Designing a minibinder against Hcp

A tyrosine sits among valines and a phenylalanine on the strands of Hcp, the type VI secretion system tube protein, here from Acidobacteriota. The starting binder, an 81-residue miniprotein, covers this greasy patch. All structures here are computed, so every effect on binding is a prediction, not a measurement.

Target: MAKPSVTTVTIDGNKFNAFAVNVALSTVSEVAGMPMMGSLSCNIQVSVDMHDNTNMPFSTLKTLFDLANVVTREKIKDIKVEFWQDDSQQDALCTYAFKGWISHWNTGSGDGANHTLTMSLQPTLDTKNYVDLRMSN

Starting binder: SNFNFNVSVSFEDLSPADQEVAREVIREAERMPSVSFRSLVELMERYQEEHPDYVLSPESRAEILQVVIHYFFDRKLRRNQ

Folding the sequences together gives this model.
Amino acid sequence: MAKPSVTTVTIDGNKFNAFAVNVALSTVSEVAGMPMMGSLSCNIQVSVDMHDNTNMPFSTLKTLFDLANVVTREKIKDIKVEFWQDDSQQDALCTYAFKGWISHWNTGSGDGANHTLTMSLQPTLDTKNYVDLRMSN
Amino acid sequence: SNFNFNVSVSFEDLSPADQEVAREVIREAERMPSVSFRSLVELMERYQEEHPDYVLSPESRAEILQVVIHYFFDRKLRRNQ
């Protein structure tokens, strides 16, 4: 399966390119496993090289780190993830659009991943308790 | 860039009745310029209204939704290769 050559993430107008995106859907369950629509979880993890100023400008990194520390409802921002076929970025292959927040901020310090930032992005629920995420092209 | 999409339920895990709902929802959603979790659930609810013998349980809704969303993410990315 070929992969998009460029993935662009925009959080509250702060734009960067991720080298990896991982989407996970799961039923939020106790032992009984009683899912409702509001029980279906969606989590989007994006990974970026912290030292790649072209794909993650330092000012953007700093702004997003400050945003990740917001603990009020003001943490919820407009988020867009765009998958492009190439660097020209003329037409997106797919776009995820949602309101959400940075729910996890993790930096790698090992040999093979010592420059990697991984952020978890958590979509909000809409007024009917569905995960509020739109997919388009 | 590297992309992964993980779900806990595949199409083959669905009951035959839920598979038919998934197929019909996919067919309808392919005509839409965009889809959301809500719009896909609304298609499932329409199927239930049109098929009195079918009951859309909360569990079936969550499982069908996972299958349908995974289909669209996987198909869209593969189709543009």

The binder's first strand pairs with Hcp's backbone from F19 to L25, its second strand meets Hcp's M135, and its second and third helices add side-chain packing. Mutations are always in the binder. Each mutant is built on and compared with the current lead, initially the starting design.

The first mutant, F3M with R61Y and Q66H, is predicted to weaken binding greatly. The binder's F3 packs against Hcp's V21, V23, F83 and Y96, whereas methionine only grazes V21. Histidine gives up most of Q66's contact with Hcp's L25 and L40. The new tyrosine reaches Hcp's T27, but the binder shifts and loses hydrogen bonds near its N-terminus.

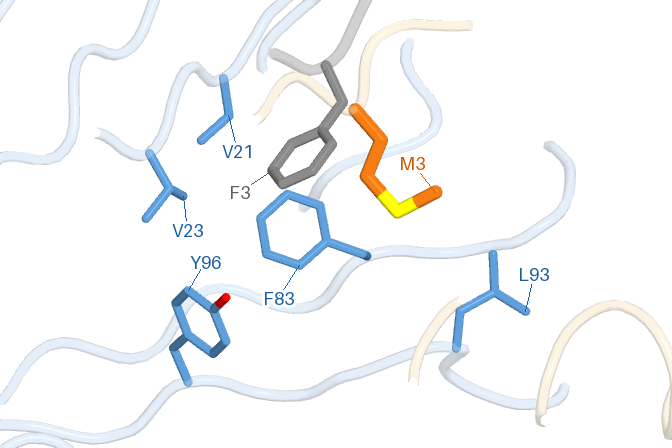
F3M beside Hcp's V21, V23, F83 and Y96, with the old side chain gray, the new one orange and target residues blue. Each close-up shows one of several predicted models, with close polar atoms joined by dashes; the text follows the consensus of the predictions, so the two can differ.

F5Y, N6T and P33Q together are predicted to weaken binding. Threonine keeps the strand pairing and adds a hydrogen bond to Hcp's N22, while position 33 stays peripheral. Tyrosine retains Hcp's V23 but loses L25, perhaps because its hydroxyl suits this nonpolar spot poorly.

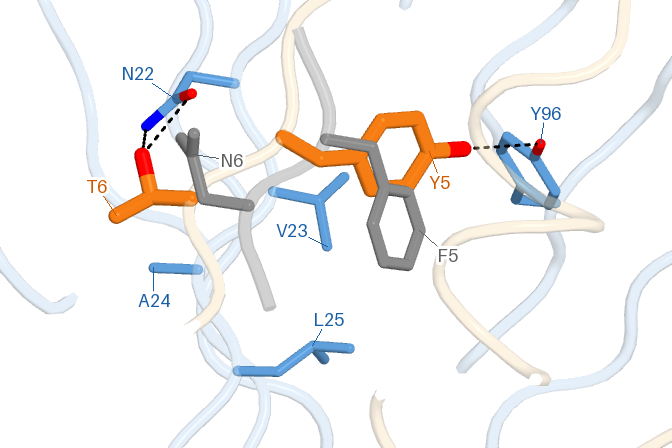
N6T and F5Y with Hcp's N22, V23, A24 and L25.

For S1F, F37T and F73L, the prediction is weaker binding. Position 1 trades hydrogen bonds for packing. Threonine bonds to Hcp's backbone but abandons F37's packing on the target's L25, L40, V131 and L133, and leucine scarcely reaches Hcp's Y96 and M135. Lost hydrophobic contact is a plausible cost.

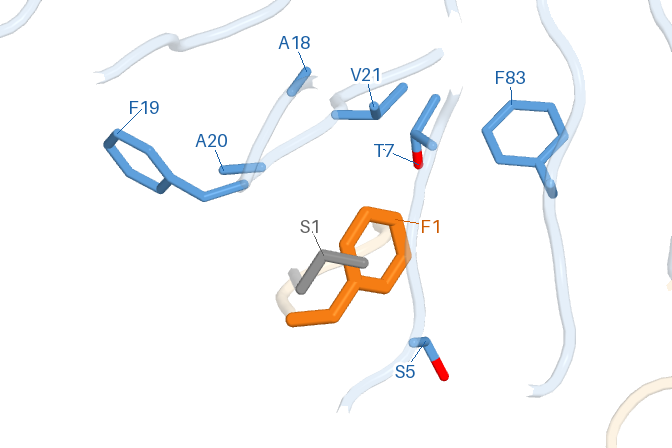
S1F near Hcp's S5, T7, F19 and V21.

R38N, E59L and A62F leave predicted binding about the same. Asparagine replaces a salt bridge to Hcp's D126 with hydrogen bonds to its K128, Y130 and D132. Leucine loses contact with Hcp's P35, while phenylalanine spreads over the target's T27, L40 and neighbors. Gains and losses may cancel, and the starting design stays.

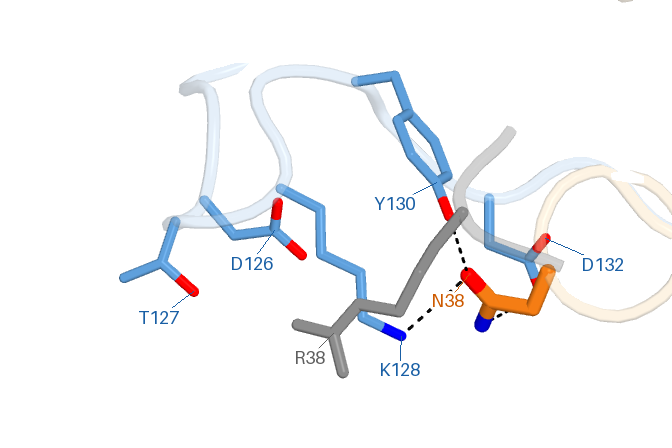
R38N with Hcp's D126, K128, Y130 and D132.

Combining F3A, F37Y and R78F is predicted to weaken binding severely. No reliable complex emerges, so the new contacts are unknown. Alanine removes the ring that lay against Hcp's Y96, and tyrosine brings a hydroxyl to a position facing leucines; either could be costly.

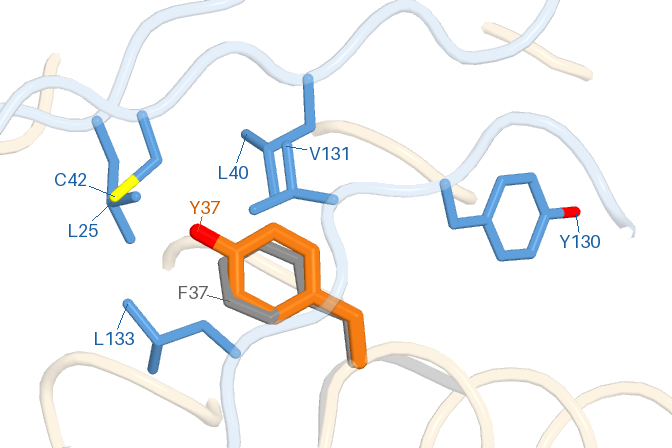
F37Y with Hcp's L25, L40, V131 and L133.

With N2L, F3M and V41F, predicted binding weakens drastically. Again the binder cannot be placed with confidence. Previously these positions paired with Hcp's strand, covered its aromatic patch and touched its Y130, respectively. Losing the F3 ring is a suspect, though it is not tested alone.

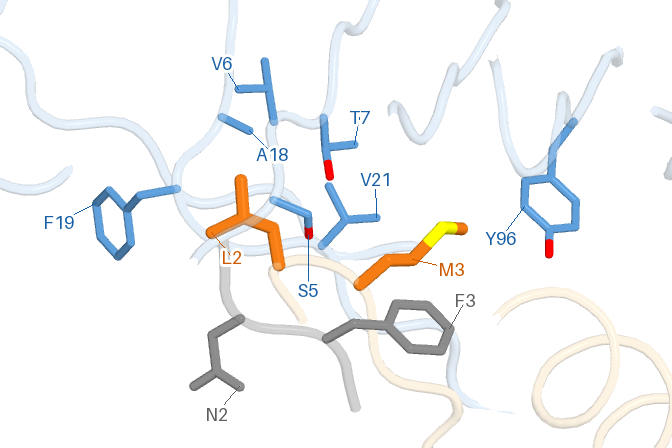
F3M and N2L near Hcp's F19, V21 and Y96.

The next mutant carries F5L, E59R and A62S and is predicted to strengthen binding. Leucine preserves packing on Hcp's V23 and L25, while arginine leaves the target's P35 and merely brushes G38. Where alanine hardly reached Hcp, serine hydrogen-bonds to its T27 and packs on L40. The binder's S8 also extends the strand pairing. These polar gains may explain the result, and all three mutations enter the current lead.

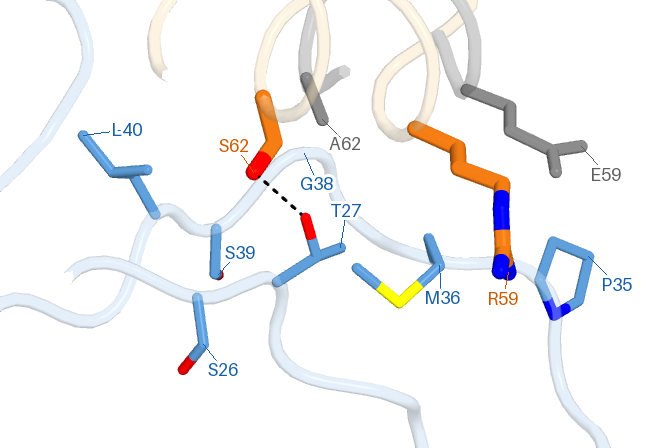
A62S and E59R near Hcp's T27, P35, G38 and L40.

N2A, S36A and Q66H are predicted to weaken binding sharply. Position 36 contributes little either way. However, N2's bonds to Hcp's T7 and V21 disappear, as do Q66's bond to Hcp's T27 and its packing on L25, S26 and L40. The binder shifts, as it did with Q66H before, suggesting that glutamine helps seat the third helix.

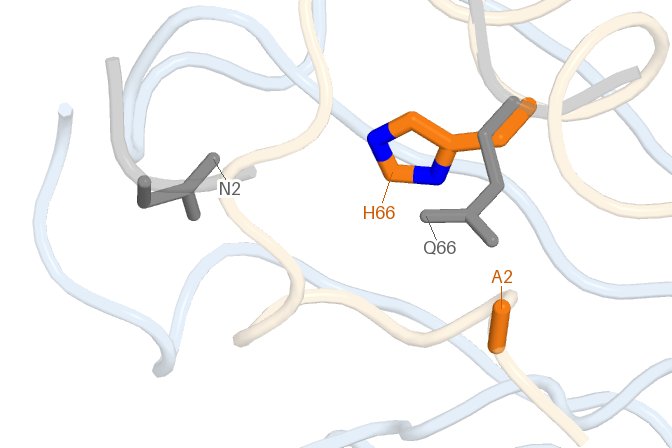
N2A and Q66H, with the old binder laid onto the new pose and no target residue close enough to draw.

Next come N4T, N6Q and F37M, which are predicted to strengthen binding. Threonine keeps the bonds asparagine made. Glutamine preserves strand pairing while reaching Hcp's N22 and A24. Methionine retains the ring's hydrophobic partners and adds Hcp's Y130 and a backbone bond to its L133, perhaps because a flexible chain settles in more easily. This mutant becomes the current lead.

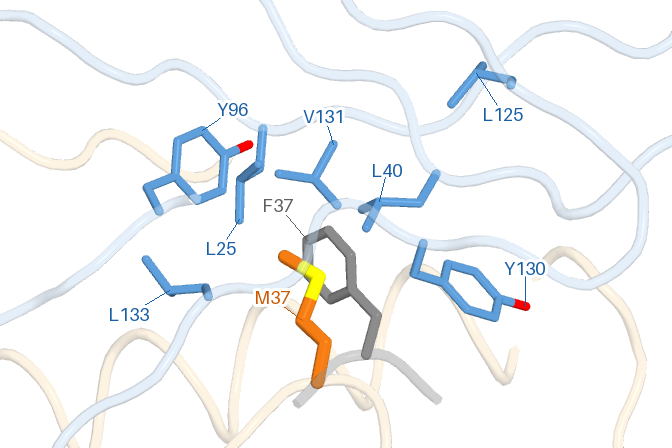
F37M among Hcp's L25, L40, Y130, V131 and L133.

S1N paired with L77M is predicted to strengthen binding. Asparagine keeps a bond to the backbone of Hcp's S5 but sheds serine's other contacts. Methionine packs against Hcp's F83, which leucine only skimmed, and the binder's K76 gains Hcp's S136. Better coverage of the aromatic ring is a possible explanation. Both mutations join the current lead.

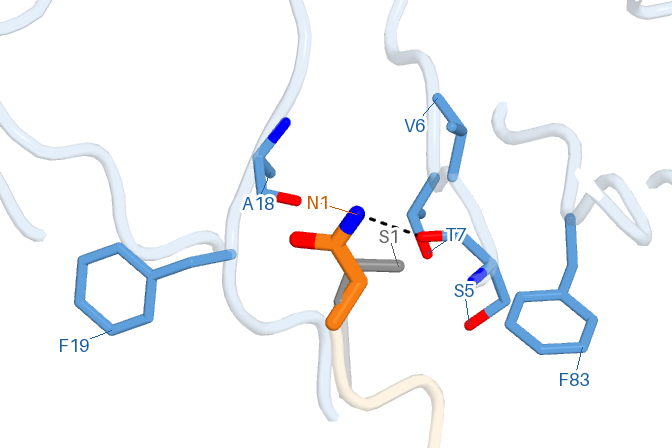
S1N near Hcp's S5, V6, T7 and F19.

Introducing N1F, E30T and R75S is predicted to weaken binding substantially. Phenylalanine exchanges the bond to Hcp's S5 for packing on its T7, F19 and F83. Positions 30 and 75 had only glancing contact with Hcp's N137. The contacts do not explain so large a drop.

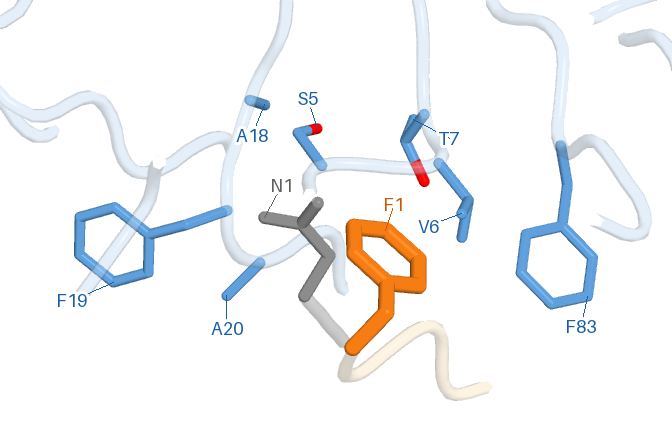
N1F near Hcp's S5, T7, F19 and F83.

S34V and K76M make little difference to predicted binding. Valine gains packing on Hcp's R134. Methionine loses lysine's bonds to the backbone of Hcp's L93 and N137 but packs on L93 and C94. Nonpolar contact may offset the missing bonds. The current lead stays.

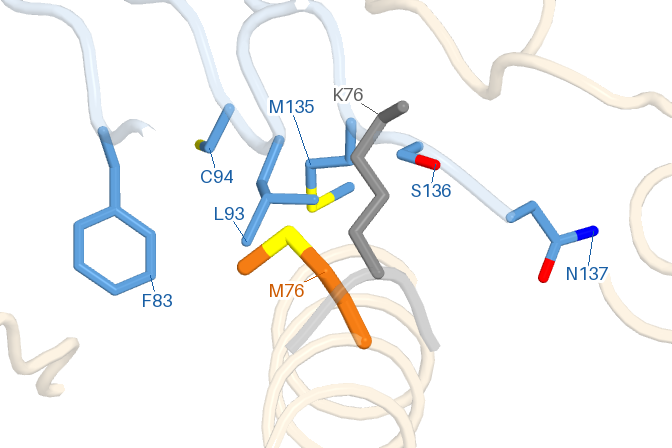
K76M with Hcp's L93, C94, S136 and N137.

F3I together with M37F is predicted to weaken binding. Isoleucine holds Hcp's V21 and F83 but loses V23, V81, C94 and Y96. The restored phenylalanine at 37 keeps the backbone bond and packs broadly, so the shorter reach at position 3 seems the likelier cause.

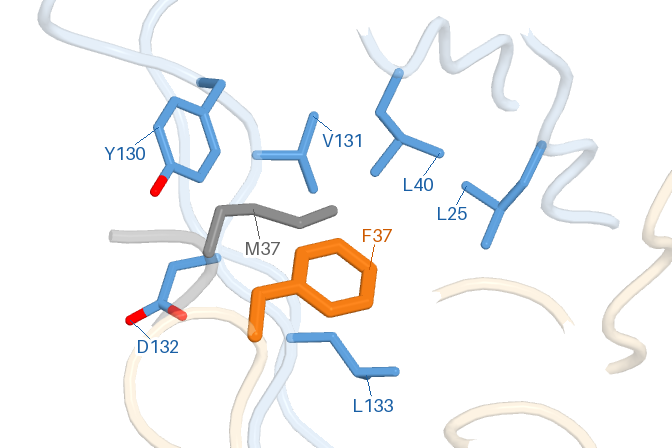
M37F among Hcp's L25, L40, V131 and L133.

Under L5F and M32Q, binding is predicted to weaken markedly. Phenylalanine touches Hcp's V23 and L25 just as leucine does, but the neighboring binder F3 loses Hcp's V81. Position 32 loses its backbone bond to Hcp's N137. These modest changes do not fully account for the effect.

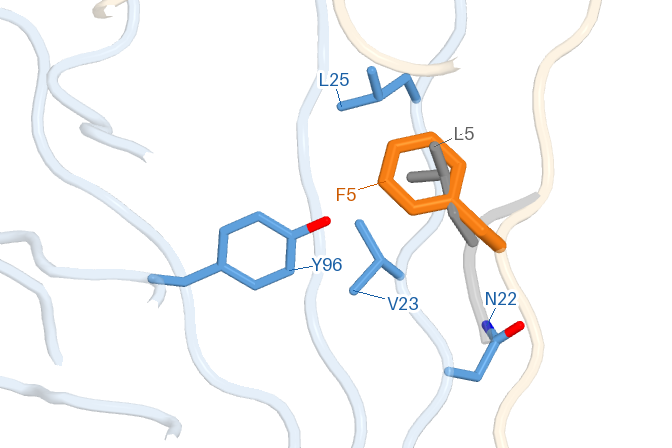
L5F with Hcp's V23, L25 and Y96.

N2Y, F3W and R59L are predicted to weaken binding considerably. Tyrosine maintains strand pairing and adds Hcp's A20, and position 59 remains marginal. Despite its size, tryptophan keeps only Hcp's V21 and F83, suggesting that shape matters more here than aromatic character alone.

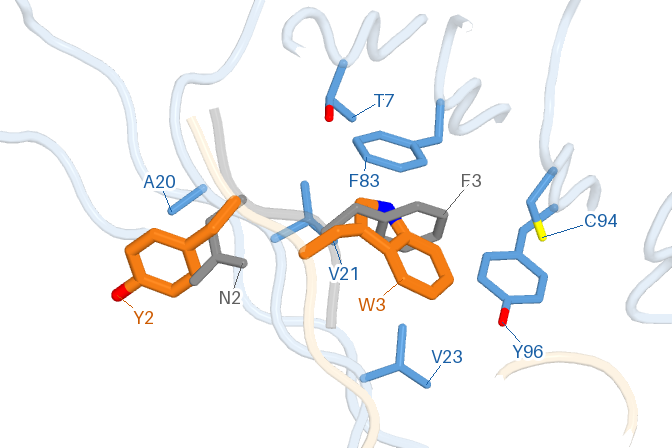
F3W and N2Y near Hcp's A20, V21, F83 and Y96.

The combination F3Q, P58N and R59W is predicted to weaken binding. Asparagine keeps proline's contact with Hcp's G38, and tryptophan reaches the target's T27. Glutamine bonds to Hcp's T7 and the backbone of V6 but leaves most of the greasy patch, probably a poor trade.

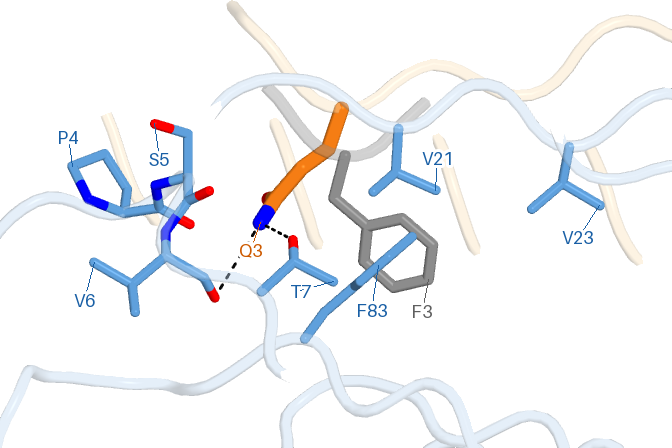
F3Q near Hcp's V6, T7, V21 and F83.

The best design is the current lead, which carries S1N, N4T, F5L, N6Q, F37M, E59R, A62S and L77M. Its interface is modeled confidently, and it is predicted to bind far more strongly than the start.

Final binder: NNFTLQVSVSFEDLSPADQEVAREVIREAERMPSVSMRSLVELMERYQEEHPDYVLSPRSRSEILQVVIHYFFDRKMRRNQ

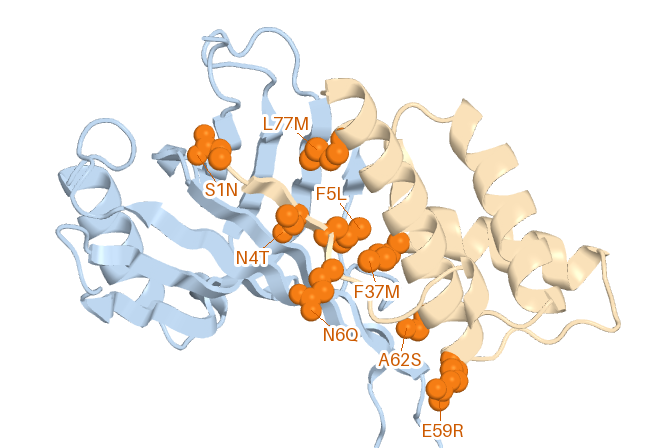
The final complex, with Hcp pale blue, the binder pale orange and side chains that differ from the start as orange spheres.

Since mutations always came in groups, lessons about single positions are inferences. The predictions favor a binder strand paired along Hcp's F19 to L25, with phenylalanine at position 3 covering the patch around the target's F83 and Y96. Every mutant replacing it fares worse, whether the substitute is small, aliphatic, polar or larger. Along that strand, they favor leucine at 5 against Hcp's V23 and L25, and polar residues at 4 and 6 facing its N22.

On the helices, the predictions favor methionine at 37 against Hcp's L40, V131 and L133, methionine at 77 on its F83, and serine at 62 and glutamine at 66 bonding to its T27. Binder positions 34, 38 and 76 appear more tolerant. The choices to avoid, on these predictions, are phenylalanine at 1, aromatic rings at 5, threonine or tyrosine at 37, and histidine at 66.